Substitutions in an antibody Fv against the Clp R domain of Wolinella succinogenes chaperone ClpB

Target sequence: FEKMTHQLRETLEQALSLALHAKNPEVDLPHMAWALLINSTSILNQALNKMGVDKSALELEAKSLVDRLPQSSSLTKENIKISKRLADSLTQAEALGVKGGDKFIAVDTWLLANLKEEPLKSLFSKYLDVNELKKNLESIRGG

Starting VH and VL, each numbered sequentially along its chain: VH: QVQLVQSGAEVKKPGASVKVSCKASGYTSDFLYIHWVRQAPGQGLEWMGYINVKLGLTKYNEKFKGKATMTSDTSASTAYMELSSLRSDDTAVYYCARSVGLLFILDYWGQGTTVTVSS VL: DIVMTQSPSTLSASVGDRVTITCKASQSISSYLAWYQQKPGKAPKLLISDASTLQSGVPSRFSGSGSGTEFTLTISSLQPDDFATYFCQQYVSETLTFGQGTKLEIK

Modelled complex:
């Protein structure tokens, strides 16, 4: 994870903040999804707007996933951890970006690499066609 | 209790290497970053790079690539910075500082390690 | 790299004075700016993050403002303990940069 875009770094920081507020001892994929959905300028929301998808339902579903994660009253920023699947998701995004010649891991690359992994797949499949979302993300990246 | 404790002062000859340590007591977070900051005598602060202590992930200021090598020992909660091929202009105080998360605010600093390079 | 330029380089002032130190970024850094205080022979100490958020234990006479490319650190009534060197730092990038410093001296 040596080179991340500013937007991916901000997304991870927002995900960390959401986990701290929810007292979740691990930062996880639901926090990442929620962070992207609440940021109105994220590439995810740009793609959803092009598709005519109402992000409000997705935001509620992402928050519901966070609400079901384990909680700890002793959580602090000094003991919070990254989940295995979030760490793996960043590795997958890096691998995809290298194959495409990217020098930085971007949010769109992270989404493209992980859209079909749970719980992201189930989250998005309730409200949209994941293959269509993938196409729209690729379109915004290209132009 | 949050503490960053650095190894002691070093006096080295040109061409040698030095390894400075920074122990971050009381941390178990996967989001702990240790940054290294140089201050030459009478000069300002110069960011050298960071390491995520748990994951070993690094980023270097381009100026220090090939000069500095940053490593960590997760079981000891310790970050290291090695400087190679020392020159007299590497004489400085080297600080470690922490950030937690990905917005790199340096909220706690070690006491500094003076490295003096002289013949 | 984002260049951080502080002014003035040296500032002479008396106890009780209101002082302002300026930090200018070569490109927009939003509000991702921190201020540090450093006394001779000591490590820097974080004063302000997010351009204006005062850190715990920092006296309320310190304040920060600004966004985009121009930022200020203000000390409303100087105390003897405030004579030090002050640095700004941007953290919008993973490559961190500091301003060159402003030395605040007794007049």
């Amino acid at each position: 994870f040596e080179k991340m875009t500013h937007q991916l770094r901000e997304t991870l920081e927002q995900a960390l903040s959401l986990a701290l507020h929810a007292k979740n001892p691990e930062v996880d994929l639901p926090h990442m999804a929620w962070a992207l959905l609440i940021n109105s300028t994220s590439i995810l929301n740009q793609a959803l707007n092009k598709m005519g998808v109402d992000k409000s339902a997705l935001e509620l579903e992402a928050k519901s996933l966070v609400d079901r994660l384990p909680q700890s009253s002793s959580l602090t920023k000094e003991n919070i951890k990254i989940s295995k699947r979030l760490a793996d998701s960043l590795t997958q995004a890096e691998a995809l970006g290298v194959k495409g010649g990217d020098k930085f891991i971007a949010v769109d690359t992270w989404l493209l690499a992980n859209l079909k992994e749970e719980p992201l797949k189930s989250l998005f499949s309730k409200y949209l066609d994941v293959n269509e979302l993938k196409k729209n993300l690729e379109s915004i990246r290209g132009g | 209790q949050v503490q960053l404790v650095q190894s002691g002062a070093e006096v080295k000859k040109p061409g040698a290497s030095v390894k400075v340590s920074c122990k971050a007591s009381g941390y178990t977070s996967d989001f702990l970053y240790i940054h290294w900051v140089r201050q030459a005598p009478g000069q300002g602060l110069e960011w050298m790079g960071y390491i995520n202590v748990k994951l070993g992930l690094t980023k270097y200021n381009e100026k220090f690539k090939g000069k500095a090598t940053m490593t960590s020992d997760t079981s000891a909660s310790t970050a290291y910075m090695e400087l190679s091929s020392l020159r007299s202009d590497d004489t400085a105080v080297y600080y470690c500082a922490r950030s937690v998360g990905l917005l790199f605010i340096l909220d706690y600093w070690g006491q500094g390690t003076t490295v003096t390079v002289s013949s | 790299d984002i260049v951080m330029t502080q002014s003035p380089s040296t500032l002479s002032a008396s106890v009780g004075d209101r002082v302002t130190i300026t930090c200018k970024a070569s490109q927009s850094i939003s509000s991702y700016l921190a201020w540090y205080q450093q006394k001779p022979g000591k490590a820097p100490k974080l004063l302000i993050s997010d351009a204006s958020t005062l850190q715990s234990g920092v006296p309320s006479r310190f304040s920060g403002s600004g966004s985009g490319t121009e930022f200020t650190l203000t000390i409303s009534s100087l105390q003897p303990d405030d004579f030090a060197t002050y640095f700004c730092q941007q953290y919008v990038s993973e490559t961190l940069t500091f301003g060159q410093g402003t030395k605040l001296e007794i007049k």

All structures and binding outcomes here are computed predictions, not measurements.

1. Q: Is the VH V100N variant likely to gain or lose affinity for the target? A: It is likely to lose a great deal. In the starting design, this CDR-H3 valine rests against target K77. With asparagine, the complex has no reliable predicted arrangement. A polar amide may be a poor replacement for a nonpolar group beside the lysine's hydrocarbon stem. The starting design remains the parent.

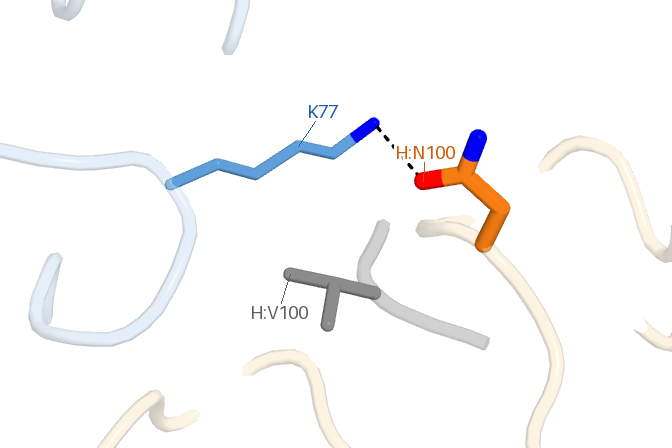
VH V100N beside target K77, with the old side chain gray, the new one orange and target residues blue. Dashes in these pictures mark polar contacts in a single prediction; the text goes by what most predictions agree on, which may be fewer bonds.

2. Q: Suppose VH F104L and VL V92L are introduced together. What happens to binding? A: It probably weakens sharply, and neither is kept. In the parent, VH F104 in CDR-H3 only grazes target R9, while VL V92 in CDR-L3 lies against target H6 and hydrogen-bonds to R9 through its backbone. The variant cannot be placed on the target with confidence, and this pairing alone does not show which substitution is responsible.

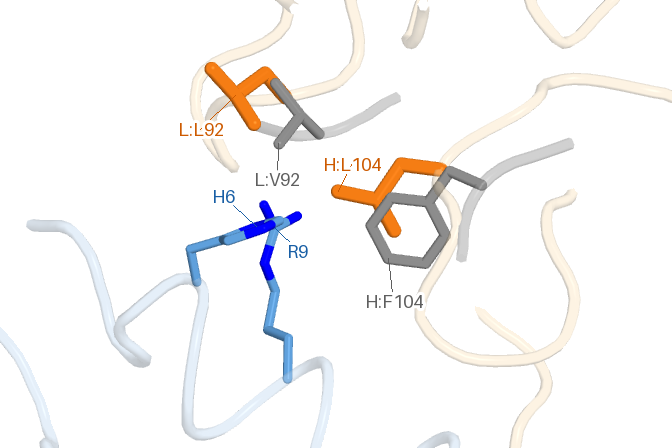
VL V92L and VH F104L with target H6 and R9.

3. Q: Is the interaction likely to be reinforced by VH F31L with VL Y91D? A: No, it is likely to be badly undermined, so the parent stays. VH F31 in CDR-H1 nestles among target L16, V27, I80, K81 and I82, and the backbone of VL Y91 in CDR-L3 bonds to target R9. No dependable binding mode emerges for the variant. Leucine may underfill the largely hydrophobic patch, or aspartate may unsettle CDR-L3.

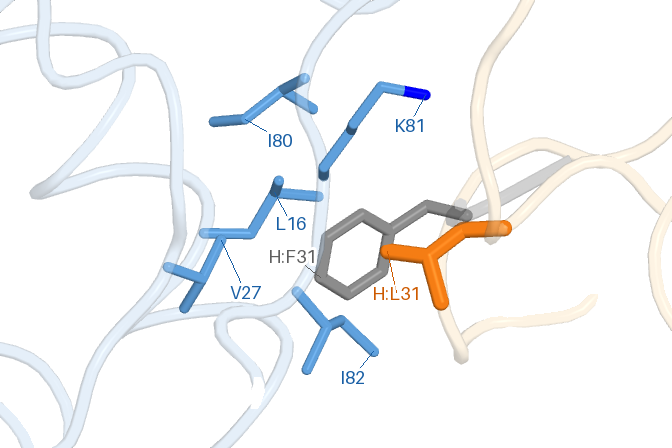
VH F31L with target L16, V27, I80, K81 and I82.

4. Q: Is the variant with VL V92L alone predicted to gain or lose affinity? A: It is predicted to gain, and it becomes the parent. Like valine, leucine touches target H6 and bonds to target R9 through its backbone. The longer side chain may fit the histidine better, although the contacts do not establish that. The result points to VH F104L, alone or in combination, as the liability in variant 2.

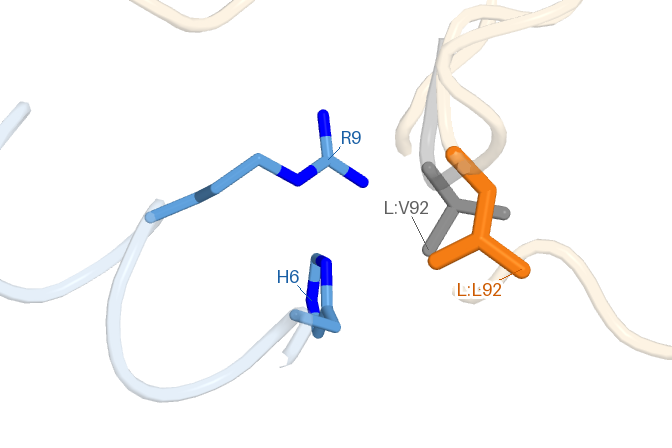
VL V92L with target H6 and R9.

5. Q: Suppose the binder receives VH L102M and VL E94Q. What happens to binding? A: It likely improves, and both are carried forward. In CDR-H3, methionine keeps leucine's contacts with target M4 and L12 and its backbone hydrogen bond to E13, adding packing and a backbone bond with R9. In CDR-L3, glutamine lies against target R9 as glutamate does. Flexible methionine may follow this surface more closely, but neither substitution can be credited separately.

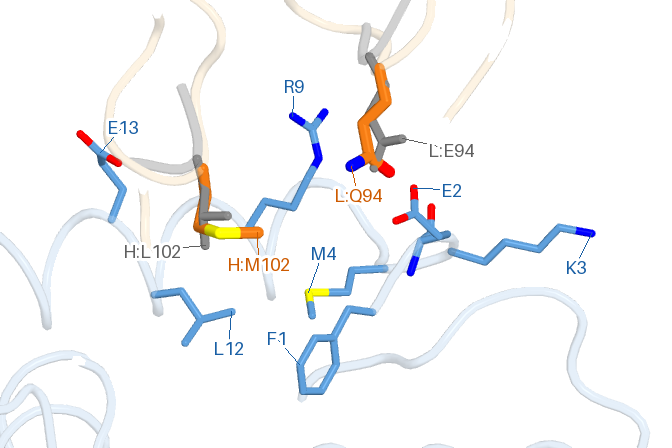
VH L102M and VL E94Q with target F1, E2, K3, M4, R9, L12 and E13.

6. Q: Is the interaction likely to be reinforced by VL Y32S? A: No, it is likely left as is, and the parent keeps tyrosine. This CDR-L1 residue packs against target E10 and hydrogen-bonds to it, whereas serine only brushes target H6. The backbone bond from VH M102 to target R9 also disappears. The tyrosine's contact with E10 therefore seems dispensable.

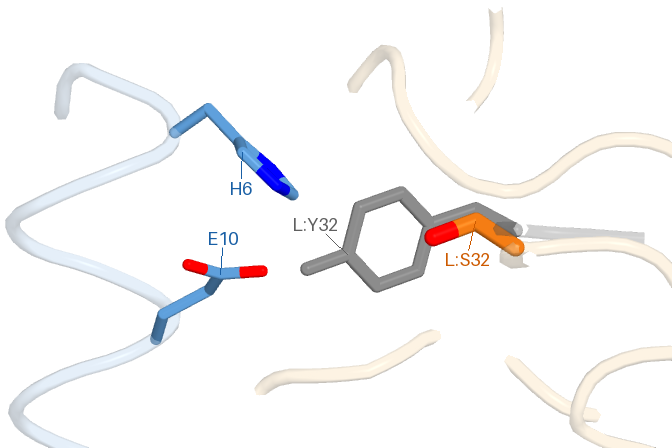
VL Y32S with target H6 and E10.

7. Q: Is the VL Q94E variant likely to gain or lose affinity? A: Likely neither, so the parent stands. Both side chains lie against target R9, and the restored negative charge forms no salt bridge with it. Elsewhere, packing on target F1, E10 and E78 is reduced, and VH K59 approaches the similarly charged target K3, with little apparent net effect.

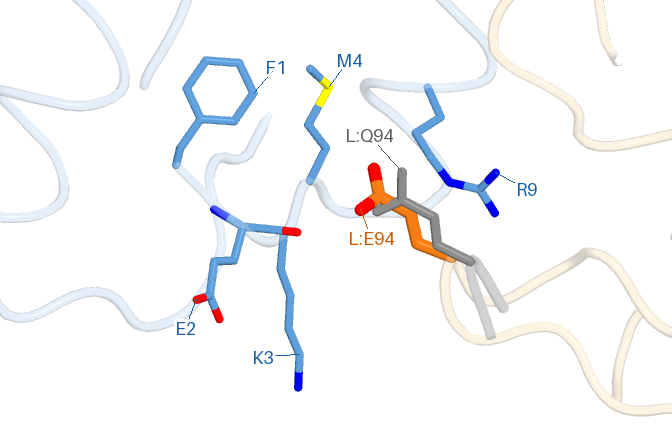
VL Q94E with target F1, E2, K3, M4 and R9.

8. Q: Suppose VH G56R accompanies VL Q94E. What happens to binding? A: Probably very little, and neither is adopted. VH position 56 in CDR-H2 makes no lasting target contact as glycine or arginine, which plausibly explains why so large a change is tolerated. VL position 94 still touches target R9, while VH R98 comes near the positive charge of target K77.

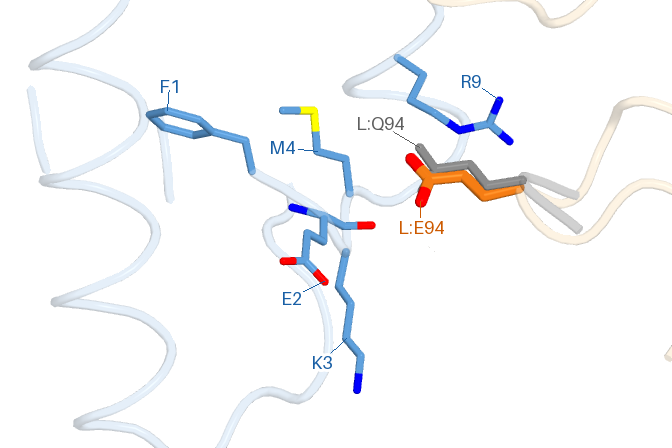
VL Q94E with target F1, E2, K3, M4 and R9.

9. Q: Is VH S29T likely to strengthen the interaction? A: No, it likely stays much the same, and serine is retained. Both residues let CDR-H1 pair its backbone with that of target E78, rest against E78 and N79, and hydrogen-bond to the I80 backbone. The shared hydroxyl probably explains the tolerance. Among shifts elsewhere, VH F31 gains contact with target I80 and VH R98 loses its salt bridge to target E78.

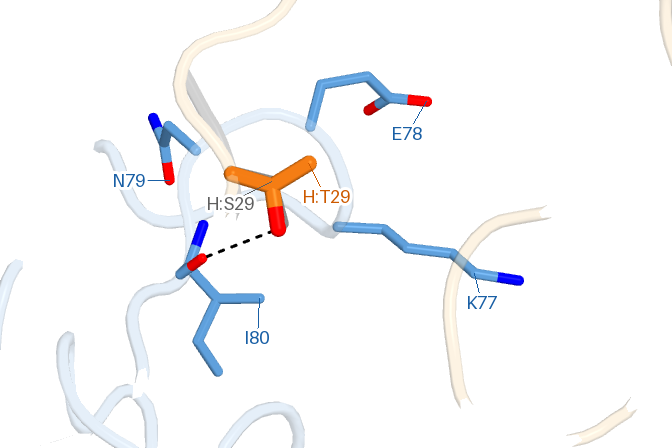
VH S29T with target K77, E78, N79 and I80.

10. Q: Is the VH F31E variant expected to gain or lose affinity? A: A large loss is predicted, so phenylalanine stays. The parent's ring sits against target L16, V27, K81 and I82, whereas the variant's placement is too uncertain to interpret. Burying a carboxylate among mostly nonpolar side chains is presumably costly, even with a lysine nearby. This single substitution shows that the prediction is sensitive to VH position 31 itself.

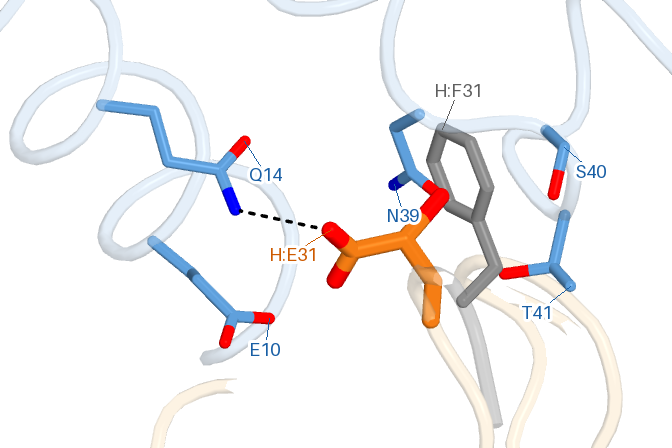
VH F31E, with the parent overlaid on the variant's pose, near target E10, Q14, N39, S40 and T41.

11. Q: Suppose VH R98H is introduced. What happens to binding? A: It probably weakens severely, and arginine is kept. This CDR-H3 arginine forms a salt bridge with target E78, but the shorter, mostly neutral histidine makes no steady contact. Other contacts rearrange, including the loss of VH V100 packing on target K77. Because variant 9 loses the same bridge without a predicted penalty, arginine may also help shape the loop.

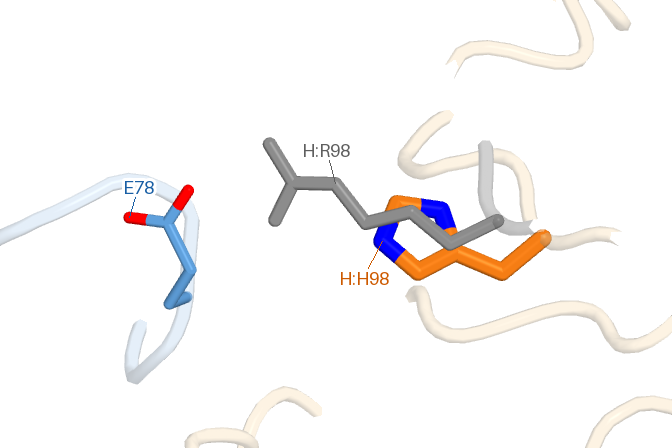
VH R98H with target E78.

12. Q: Is the interaction likely to be reinforced by VH D30Y with VL L92N? A: No, it is likely to be much weaker, and both are dropped. VH D30 in CDR-H1 pairs backbones with target I80, touches K81 and I82, and hydrogen-bonds to the I82 backbone. VL L92 contacts target H6 and R9. The variant has no trustworthy pose, and either tyrosine's bulk or asparagine's polarity could be at fault.

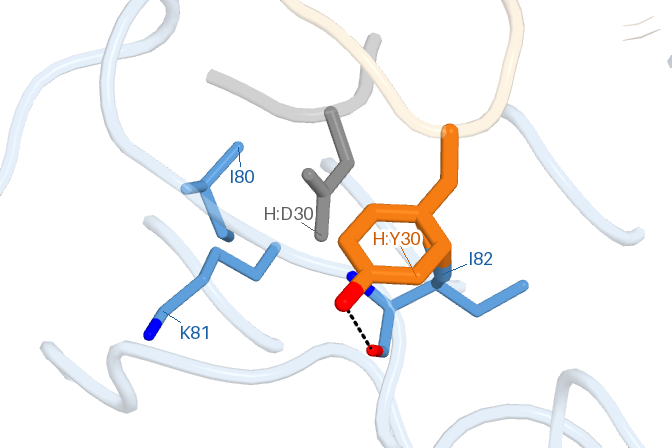
VH D30Y with target I80, K81 and I82.

13. Q: Is the VH D30T variant likely to gain or lose affinity? A: It is likely to lose heavily, leaving the parent in place. Aspartate's hold on target I80 through I82 gives way to an uncertain binding mode. A carboxylate is well suited to accepting a hydrogen bond from the I82 backbone, and neutral, branched threonine may be unable to reproduce that geometry.

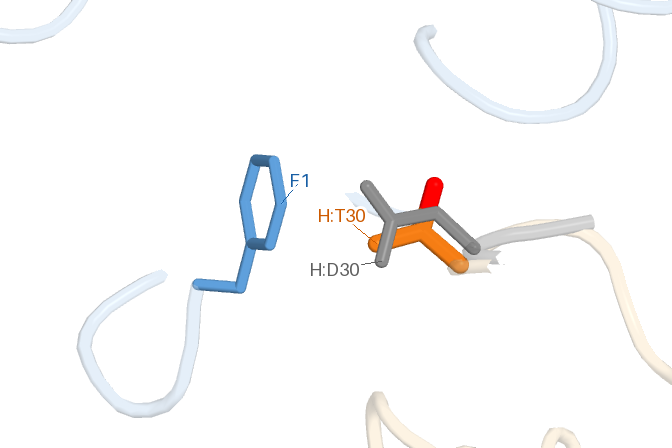
VH D30T, with the parent overlaid on the variant's pose, near target F1.

14. Q: Suppose VH M102L is combined with VL Y32G. What happens to binding? A: It probably weakens greatly, and neither is kept. Leucine retains packing on target R9 and L12 and the backbone bond to E13, but loses the M4 contact and the bond to R9. Glycine gives up target E10 entirely. A new salt bridge between VH D107 and target K77 apparently fails to compensate. Since serine is tolerated at VL position 32, any harm from glycine may reflect loop flexibility.

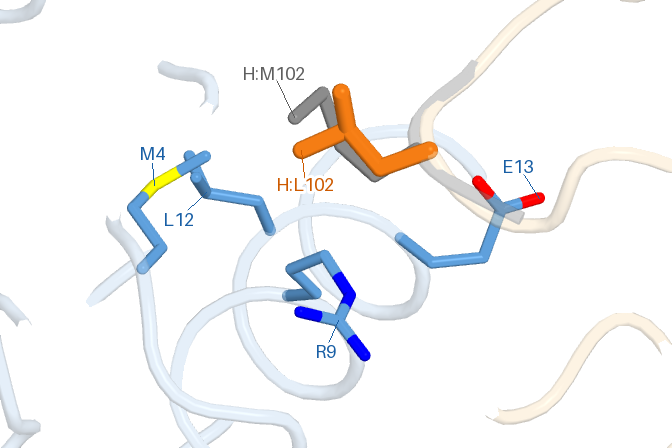
VH M102L with target M4, R9, L12 and E13.

15. Q: Are VH T28H and VH M102E together likely to reinforce the interaction? A: No, they likely undermine it, so the parent is unchanged. In CDR-H1, histidine keeps the backbone bond to target K81 and touches N79, but loses threonine's backbone pairing with E78. Glutamate preserves methionine's contacts except with target M4, while placing a charge beside nonpolar target L12. Either change could account for the decline.

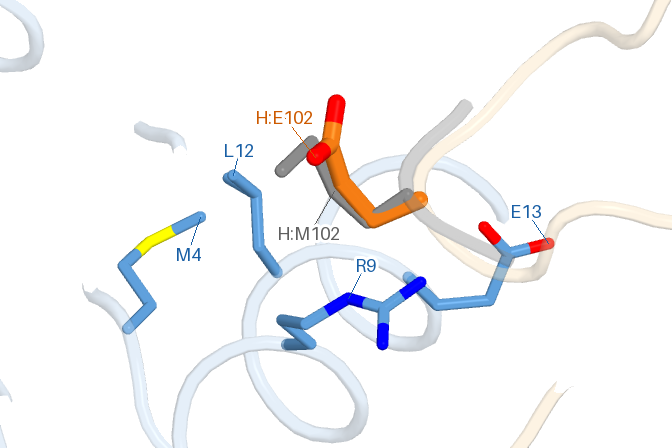
VH M102E with target M4, R9, L12 and E13.

16. Q: Is the variant with VH M102L alone predicted to gain or lose affinity? A: Neither; its predicted affinity holds about level, and methionine stays. Leucine again loses the target M4 contact and the backbone bond to R9, while still packing on R9 and L12 and bonding to E13. This implicates VL Y32G, alone or in combination, in variant 14. Each substitution from variant 5 can now be reversed singly with little predicted effect, so the source of that gain is unresolved.

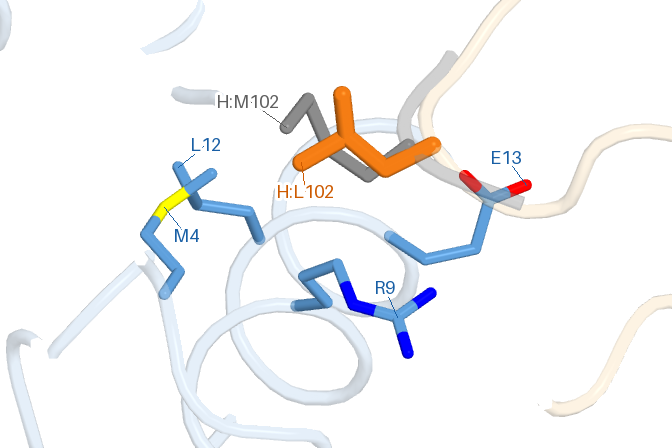
VH M102L with target M4, R9, L12 and E13.

17. Q: Suppose the binder receives VH L57W. What happens to binding? A: It likely improves, and this variant becomes the parent. Leucine at this CDR-H2 position touches only target F1, while tryptophan reaches both F1 and L90. The broad indole ring probably covers more hydrophobic surface, spanning the start of the target chain and a neighboring helix.

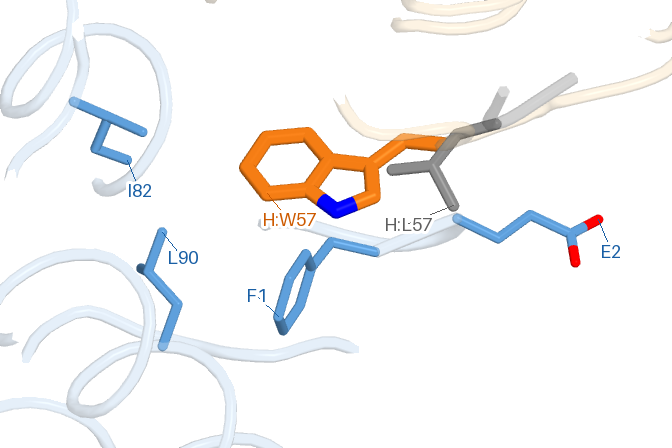
VH L57W with target F1, E2, I82 and L90.

18. Q: Is the interaction likely to be reinforced by VL L92Y? A: No, it is likely about the same, and leucine remains. Tyrosine preserves packing on target H6 and the backbone bond to R9, but loses the parent's backbone bond to H6. Nearby, VL Q94 gains contacts with target E2 and K3. The position seems to accommodate a ring without benefiting from it.

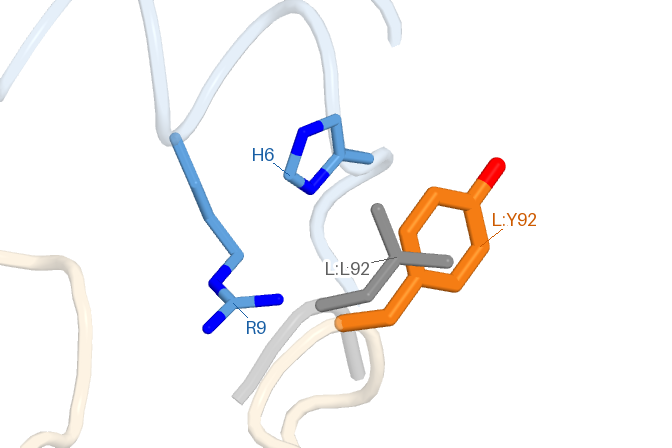
VL L92Y with target H6 and R9.

The best design overall is variant 17, which carries VH L57W, VH L102M, VL V92L and VL E94Q. It is predicted to bind far better than the starting design, and its interface is modelled with confidence.

Final VH and VL: VH: QVQLVQSGAEVKKPGASVKVSCKASGYTSDFLYIHWVRQAPGQGLEWMGYINVKLGWTKYNEKFKGKATMTSDTSASTAYMELSSLRSDDTAVYYCARSVGMLFILDYWGQGTTVTVSS VL: DIVMTQSPSTLSASVGDRVTITCKASQSISSYLAWYQQKPGKAPKLLISDASTLQSGVPSRFSGSGSGTEFTLTISSLQPDDFATYFCQQYLSQTLTFGQGTKLEIK

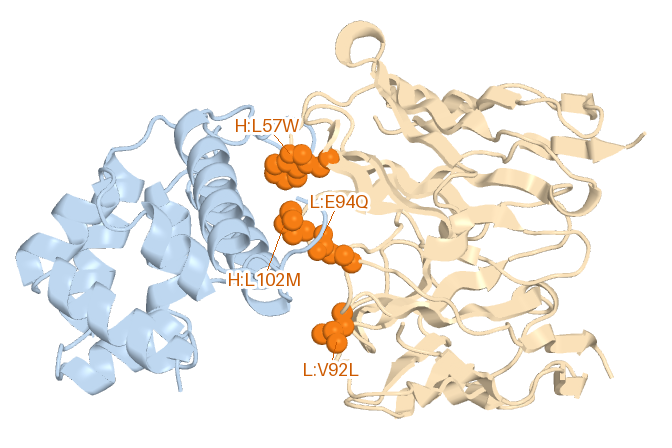
The final complex, with the target pale blue, the binder pale orange and side chains that differ from the start as orange spheres.

The predictions favor a binder whose CDR-H1 hydrogen-bonds along the target loop from K77 to I82. That means a small hydroxyl side chain at VH 29, aspartate at VH 30, and phenylalanine at VH 31 against target L16, V27 and I82. In CDR-H3, they favor arginine at VH 98 by target E78, valine at VH 100 by target K77, and methionine or leucine at VH 102 by target R9 and L12. Predicted gains come from larger hydrophobic residues at two sites: tryptophan at VH 57 over target F1 and L90, and leucine at VL 92 against target H6, where tyrosine does about as well. VL 94 accepts glutamine or glutamate, and VL 32 accepts tyrosine or serine.

The predictions most clearly disfavor VH D30T, F31E, R98H and V100N, each costly on its own. VH F104L and VL Y32G are suspect by inference from paired substitutions, a reminder that a residue with slight or dispensable target contacts may still support the loop around it.